A phenylalanine on a β-strand offered a broad aromatic surface amid the serines, threonines and charged residues of a site on the DUF2479 domain-containing protein from Weissella cibaria. This protein was the target for a 91-residue minibinder.

Target sequence: MKYDVISSFSLNGKTEVTLDVAVTDMPTYTAAIDADGNLFKVLRFTFPKTSGIPNASLVLEGIYKGNRIELLN

Starting binder: YQTLEELEELLDRVLKKIEREYPEVGKIVREVVEAWLRGEPPPYGYRYPKKASELTPEEAVEAAFVIIYHILKKHGISLREVIDEAEAEAQ

Here is the predicted structure of the unmutated complex.
């Protein structure tokens, strides 16, 4: 399933991405592919809400950059 | 970063820099991060699905940076720029 990336932050060889999808609407995934076909492992689902229904966030192994991502089971 | 100590030093430097440049936001960030790292409920309504104790120490520091990132983003502040400036100042 493909999603738009609202934001990404990389540190220590990992990238946290926030997606344009409600956390309640996203199934569990194990892998990600960027626009260039690079494969990333999904390490965990994160974080956080301060109000309302938050966008889904997850942590990838590796340095992801881009505005669109494909998530795989 | 290669060691937990290096990540912890970066976290300390980043927190101090935010407090210096954005005092009100820096207070919020420090209080939230320190509460979360101690396993206490963060103030200001912040909630996180994992407790710091469920993570390795390295993962917990990395997650603290993610917490900082989202707080700063709400206030229009780039954590990447803060980190880069803090690292440049250390050289």
């Amino acid at each position: 399933m493909k999603y738009d990336v609202i934001s990404s932050f990389s540190l220590n060889g990992k990238t946290e991405v926030t997606l344009d999808v409600a956390v309640t609407d996203m199934p569990t995934y194990t892998a990600a592919i960027d626009a260039d076909g690079n494969l990333f492992k999904v390490l965990r689902f994160t974080f956080p809400k301060t109000s309302g229904i938050p966008n889904a966030s997850l942590v990838l192994e590796g340095i992801y950059k881009g505005n669109r991502i494909e998530l795989l089971n | 970063y290669q060691t937990l100590e290096e990540l912890e030093e970066l976290l300390d430097r980043v927190l101090k820099k935010i407090e210096r440049e954005y005092p009100e936001v820096g207070k919020i960030v420090r209080e939230v991060v320190e509460a979360w790292l101690r396993g206490e409920p963060p103030p200001y309504g912040y909630r996180y699905p994992k407790k710091a104790s469920e993570l390795t120490p390295e993962e917990a520091v990395e997650a603290a940076f993610v917490i900082i990132y989202h707080i700063l983003k709400k206030h229009g502040i780039s954590l990447r720029e803060v980190i880069d400036e803090a690292e440049a100042e250390a050289q």

All structures were modelled, and every verdict on binding was a prediction drawn from the modelled interface rather than a measurement.

At the start, that phenylalanine, target Phe9, lay against binder Phe65 and Tyr69 from helix 3 and Leu79 and Ile83 from helix 4. Helix 3 also made polar contacts, with Glu58 and Glu62 hydrogen bonding to target Asn12, and His70 to target Glu16. A binder loop ran along the target between its Thr46 and Thr50. Each mutant carried one replacement in the parent, meaning the best binder up to that point.

The mutant with leucine 7 to phenylalanine, in helix 1, ranked far worse. Leu7 had rested against Asn12 in a target loop, whereas the mutant could not be placed reliably on the target. The ring may have been too bulky there, though no dependable contacts were available to confirm it.

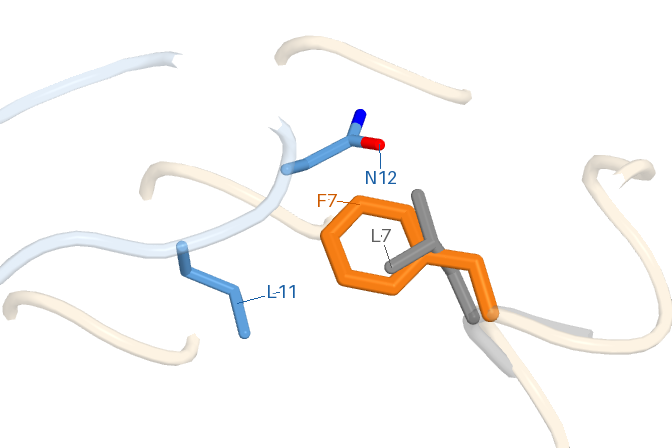
Leucine 7 to phenylalanine, overlaid on the parent's pose near target Leu11 and Asn12, with the old side chain gray, the new one orange and target residues blue. These views use one predicted model apiece and draw its polar contacts as dashes; the text goes by what most predictions agree on, which may be fewer bonds.

Changing glutamate 62 to histidine in helix 3 was predicted to be damaging. Glu62 had lain against target Asn12 and Lys14, forming a hydrogen bond with the first and a salt bridge with the second. The mutant's binding mode was uncertain, but histidine lacks the negative charge that pairs with lysine, a plausible reason for the decline.

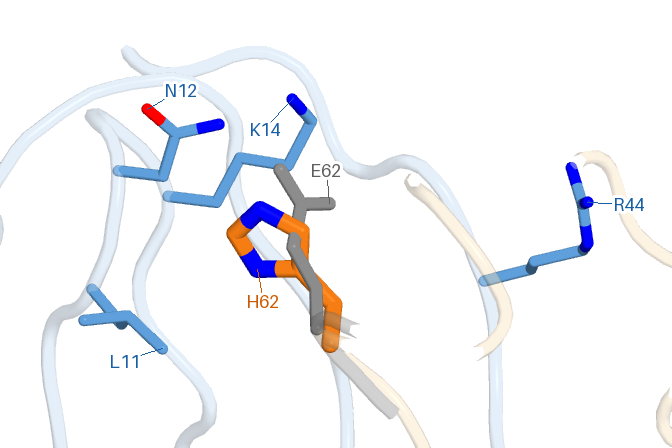
Glutamate 62 to histidine, with target Leu11, Asn12, Lys14 and Arg44.

Isoleucine 83 to valine, in helix 4, ranked worse. Ile83 had touched target Phe9, and the mutant gave no trustworthy arrangement of the complex. Valine is one carbon smaller and may have covered the ring less well.

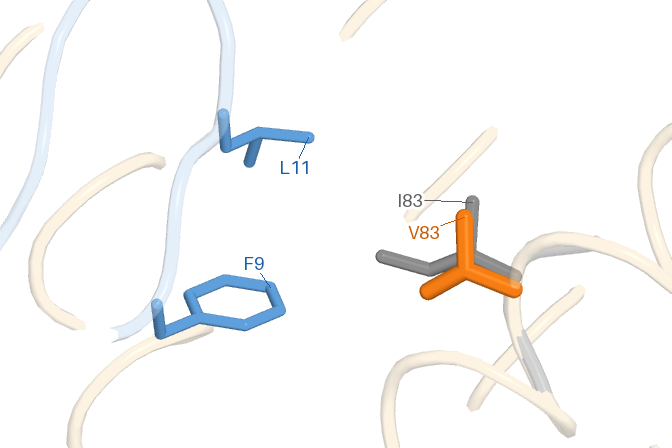
Isoleucine 83 to valine, beside target Phe9 and Leu11.

With valine 66 to phenylalanine, in helix 3, the design ranked far better. Val66 had reached only target Glu16, while Phe66 met Phe9, Lys14, Glu16 and Val59. Elsewhere, binder Arg80 gained contact with target Phe9, and binder His70 stopped leaning on target Glu16. The larger ring probably filled space over the strands that valine had left open. This mutant became the parent.

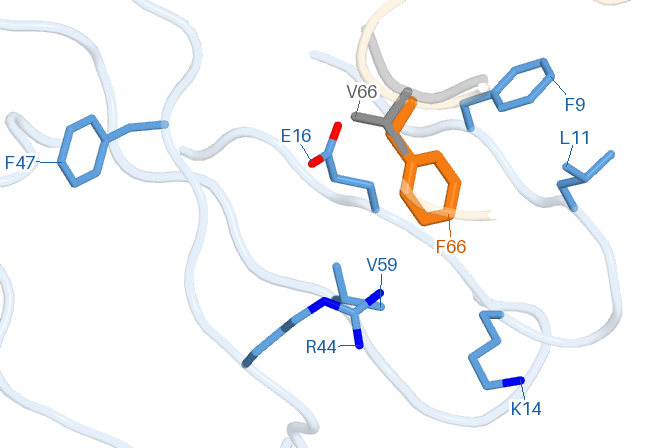
Valine 66 to phenylalanine, among target residues including Phe9, Lys14, Glu16 and Val59.

The replacement of isoleucine 83 to tyrosine was predicted to be severely damaging. In place of a defined contact with target Phe9, the model offered no reliable placement of the binder. Since both a smaller and a larger side chain had lost ground, the position appeared to need a close fit in size and shape.

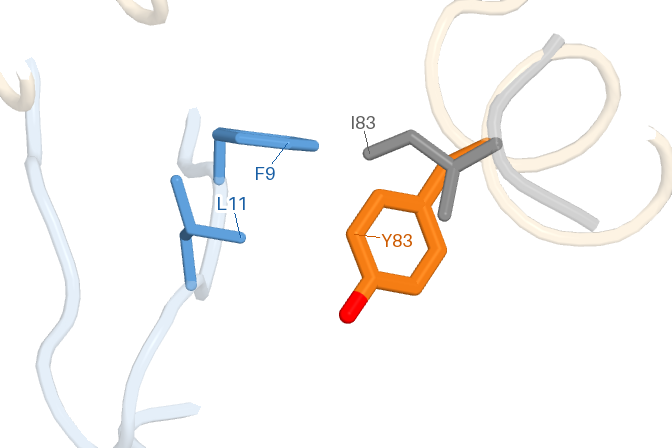
Isoleucine 83 to tyrosine, beside target Phe9 and Leu11.

Arginine 47 to serine, in the binder loop, left the ranking about the same. Either residue formed a hydrogen bond from its backbone to the backbone of target Lys49, which probably explained why the side chain mattered little. Binder Tyr48 picked up a contact with target Thr46, but the parent was retained.

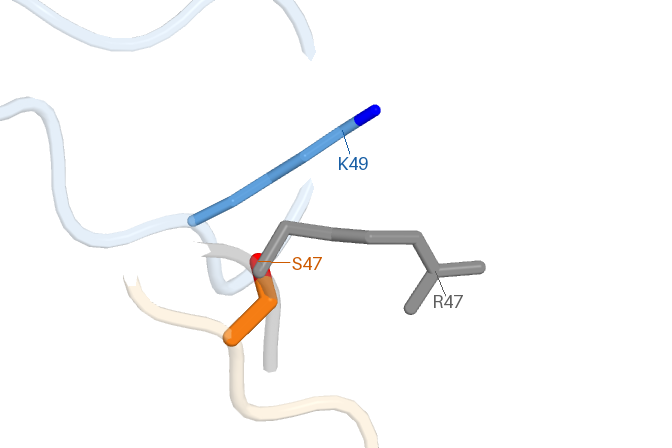
Arginine 47 to serine, next to target Lys49.

The mutant with tyrosine 69 to glutamate, in helix 3, ranked far worse. Glu69 still touched target Phe9, as Tyr69 had, and binder Lys74 gained a contact with target Thr50. The likely cost lay in the kind of contact, since a carboxylate is a poor substitute for an aromatic ring against a nonpolar surface.

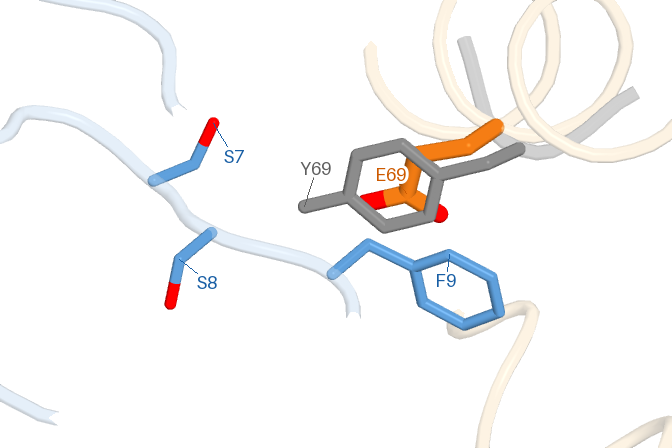
Tyrosine 69 to glutamate, with target Ser7, Ser8 and Phe9.

Lysine 50 to proline, in the binder loop, was predicted to be advantageous. Lys50 had made no lasting contact, whereas Pro50 rested on target Arg44. Binder Tyr48 now lay against target Glu16 and hydrogen bonded to it, and the backbone of binder Tyr1 bonded to target Asn12. Proline restricts the backbone, so it may have steadied the loop as well as adding a contact. The replacement was carried forward alongside Phe66.

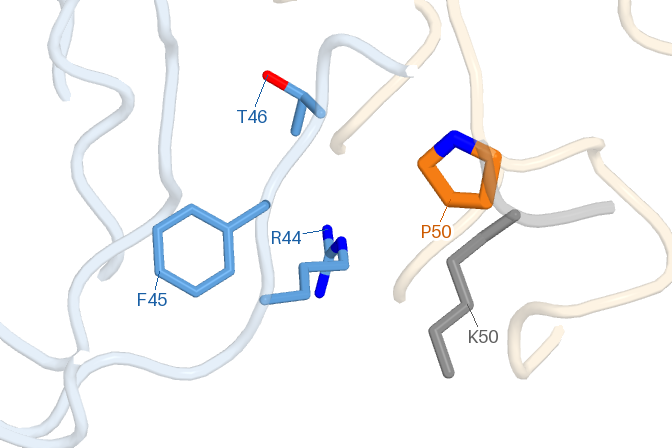
Lysine 50 to proline, with target Arg44, Phe45 and Thr46.

Changing leucine 55 to proline, in the loop before helix 3, gave a mutant that ranked far worse. Leu55 had lain against target Arg44, and Pro55 found no consistent partner. Binder Tyr48 also lost its contacts with target Glu16 and Thr46. Proline probably lacked the reach of leucine and may have distorted the loop at this position.

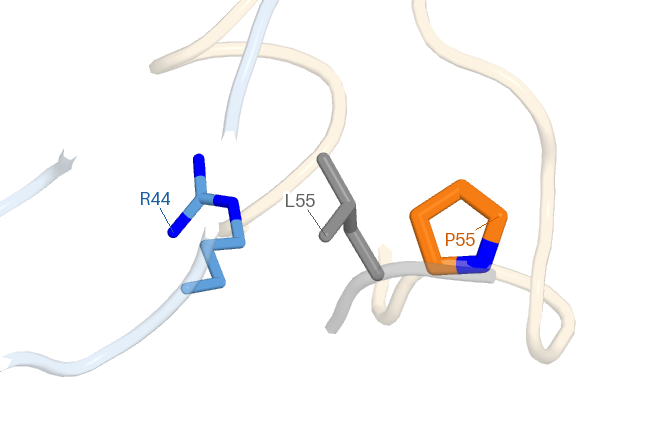
Leucine 55 to proline, near target Arg44.

Arginine 47 to serine, repeated in the parent that now carried Pro50, was predicted to be tolerated, with little change in rank. Here Arg47 had no persistent contact, while Ser47 made the main-chain hydrogen bond with target Lys49. The backbone of binder Pro49 gained a bond to target Thr46, but binder Glu59 lost a salt bridge with target Arg44. These effects may have cancelled, and Arg47 stayed.

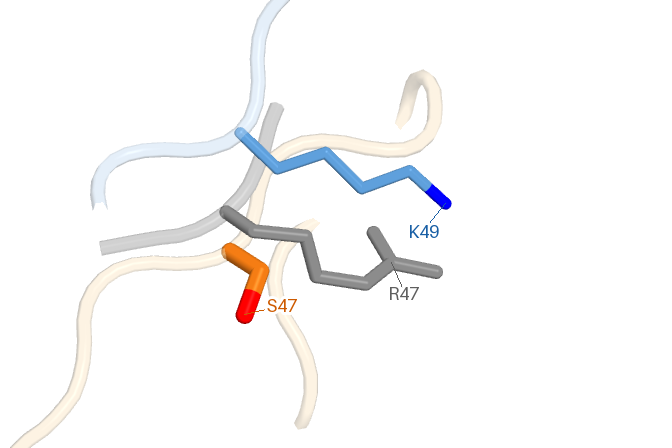
Arginine 47 to serine, shown with target Lys49.

Tyrosine 69 to histidine ranked far worse. Tyr69 had covered target Ser7 and Phe9, but His69 reached only Phe9, and the binder shifted on the target. Binder Tyr48 left target Glu16 and met Phe47, while binder Tyr1 lost its backbone bond to target Asn12. Together with the glutamate mutant, this suggested that position 69 needed a large, mostly nonpolar ring.

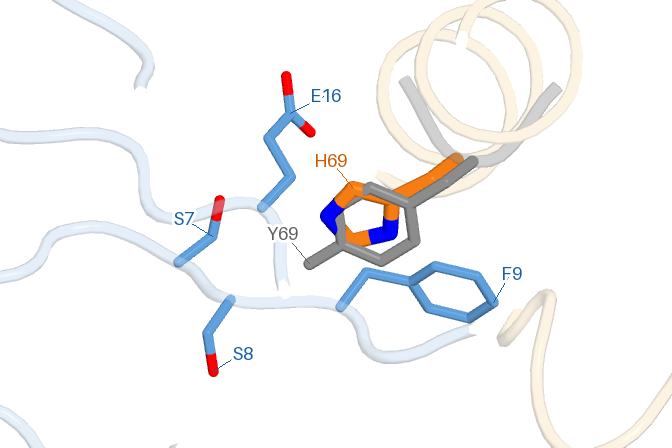
Tyrosine 69 to histidine, with target Ser7, Ser8, Phe9 and Glu16.

The loop replacement tyrosine 48 to asparagine ranked about level with the parent and was not kept. Tyr48 had hydrogen bonded to target Glu16 and touched both Glu16 and Thr46, whereas Asn48 contacted target Pro48 instead. The bond to Glu16 therefore seemed dispensable, and its loss alone was unlikely to explain the declines with Pro55 or His69.

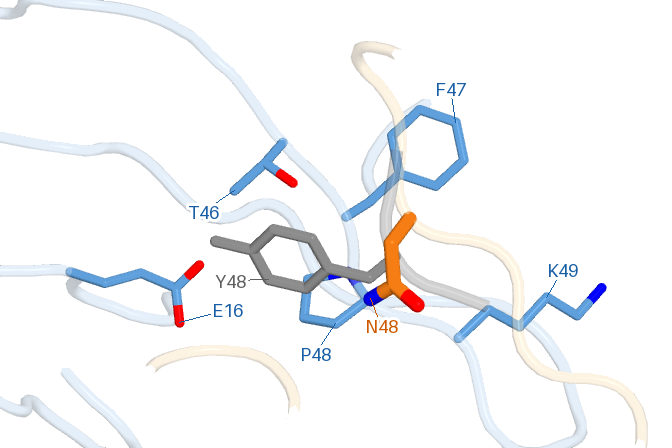
Tyrosine 48 to asparagine, among target residues including Glu16, Thr46 and Pro48.

Glutamate 9 to arginine, in helix 1, was predicted to be tolerated, bringing no clear gain or loss. Neither side chain engaged the target consistently, so the charge reversal probably lay too far from the interface to matter. The parent was unchanged.

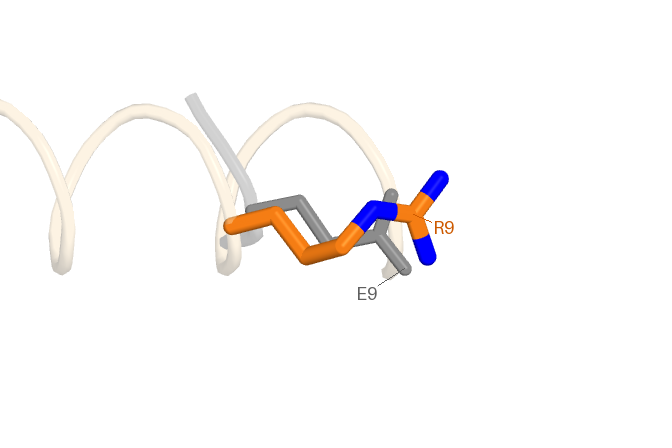
Glutamate 9 to arginine, with no target residue near enough to be drawn.

With leucine 7 to tyrosine, the design ranked worse. In this parent Leu7 only grazed target Leu11 and Asn12, and Tyr7 made fuller contact with both. However, binder Glu58 and Glu62 lost their hydrogen bonds to Asn12, and Glu62 formed a salt bridge with target Arg44. Both aromatic replacements at position 7 had now fared poorly, possibly because a ring crowded the polar contacts around Asn12.

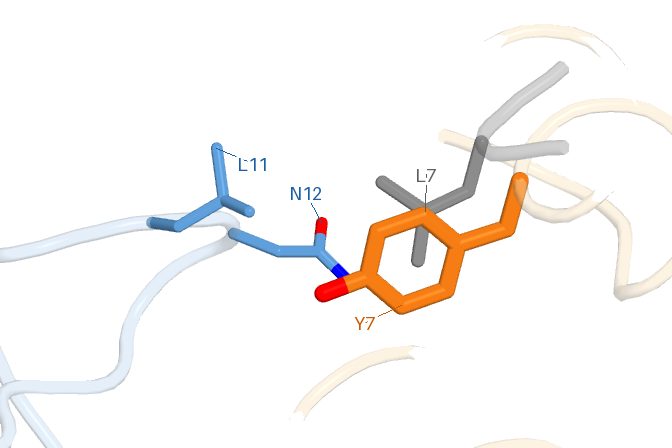
Leucine 7 to tyrosine, beside target Leu11 and Asn12.

Tyrosine 1 to serine, at the binder's N-terminus, ranked better. Tyr1 had lain against target Asn12 and bonded to it through the backbone, while Ser1 only brushed it. The backbone of binder Gln2 took over the bond, and binder Leu7 settled against Asn12. Farther away, binder Pro49 gained a backbone bond to target Thr46, and binder Phe66 lost contact with target Lys14. The smaller residue may have let its neighbours fit the target loop more closely. This mutant became the parent.

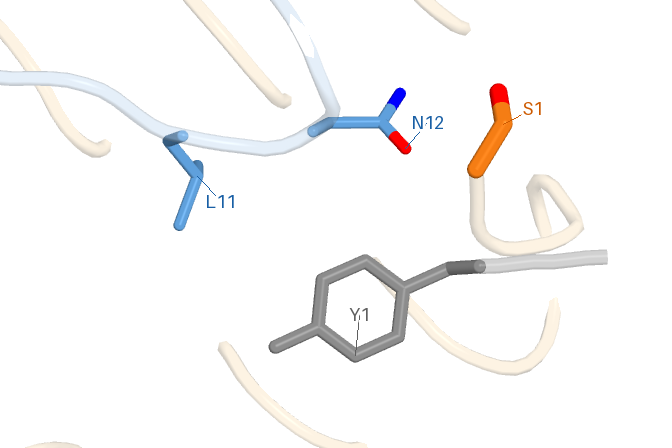
Tyrosine 1 to serine, beside target Leu11 and Asn12.

Changing proline 50 to arginine was predicted to be damaging. Arg50 hydrogen bonded to the backbone of target Phe45 but gave up the contact with target Arg44, and binder Tyr48 parted from target Glu16 and Thr46. Proline had now outranked both lysine and arginine, consistent with a preference for a compact, rigid residue over a flexible, positive one beside Arg44.

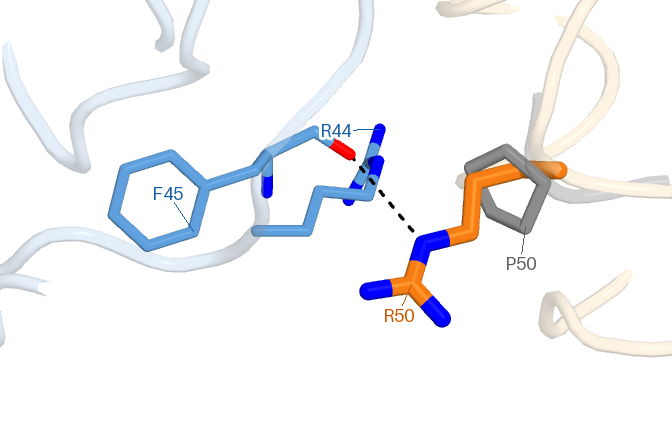
Proline 50 to arginine, with target Arg44 and Phe45.

The mutant with leucine 79 to tryptophan, in helix 4, ranked far worse. Trp79 kept the contact with target Phe9, but neighbouring binder Arg80 lost both its own contact with that ring and its hydrogen bond to the backbone of target Ser10. The bulky indole may have held this part of the helix away from the strand.

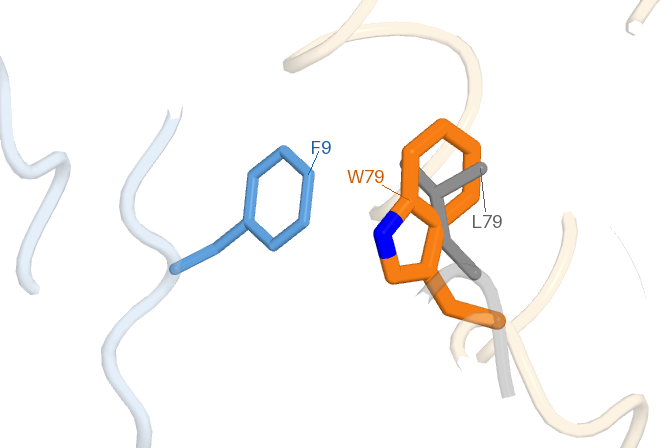
Leucine 79 to tryptophan, next to target Phe9.

Glutamate 62 to valine was predicted to be strongly damaging. Val62 still touched target Asn12, but the hydrogen bond was gone, as were the salt bridge and contact with target Lys14. Binder Lys73 also lost contact with target Ser7. As with histidine, the result pointed to the carboxylate as the valuable feature of this position.

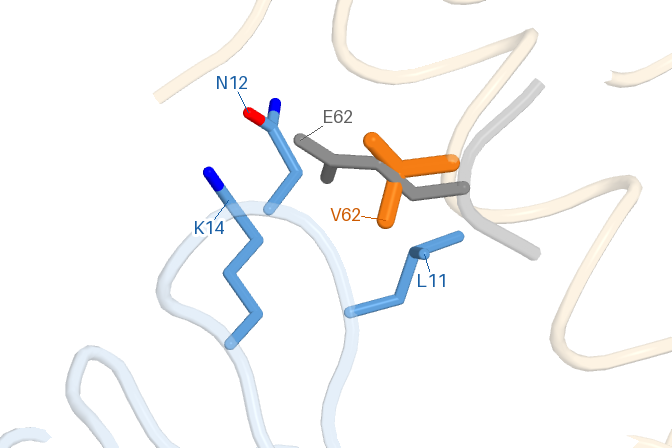
Glutamate 62 to valine, with target Leu11, Asn12 and Lys14.

The best design overall combined valine 66 to phenylalanine, lysine 50 to proline and tyrosine 1 to serine. It ranked far better than the start, and its interface was predicted with confidence.

Final binder: SQTLEELEELLDRVLKKIEREYPEVGKIVREVVEAWLRGEPPPYGYRYPPKASELTPEEAVEAAFFIIYHILKKHGISLREVIDEAEAEAQ

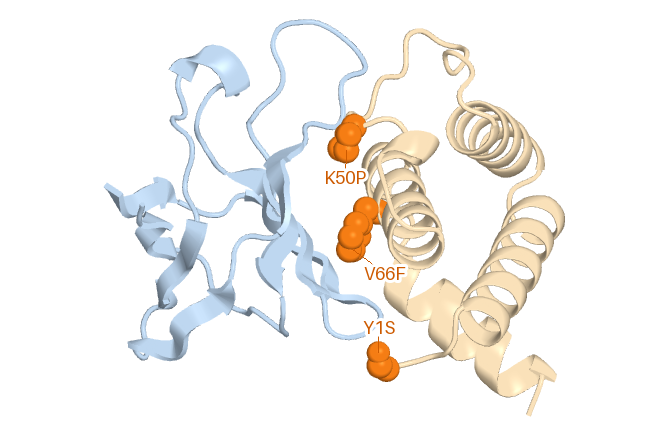
The whole final complex, with the target pale blue, the binder pale orange and the side chains that differ from the start as orange spheres.

The predictions favored a closely fitted, largely nonpolar surface around target Phe9. On the binder, this meant phenylalanine at 66, which gave the largest gain and also reached target Val59, together with tyrosine at 69, leucine at 79 and isoleucine at 83. Beside this cluster they favored glutamate at binder position 62, paired with target Asn12 and Lys14, and modest side chains near Asn12, namely serine at 1 and leucine at 7. Against target Arg44 they preferred binder Pro50 and Leu55, while binder positions 9, 47 and 48 tolerated the replacements tried.

The predictions argued against aromatic bulk at binder positions 1, 7, 79 and 83, a smaller side chain at 83, smaller polar residues at 69, loss of the carboxylate at 62, long positive residues at 50 and proline at 55. Added bulk was favored where it appeared to fill open space, and disfavored where it came at the expense of neighbouring hydrogen bonds to target Asn12 or Ser10.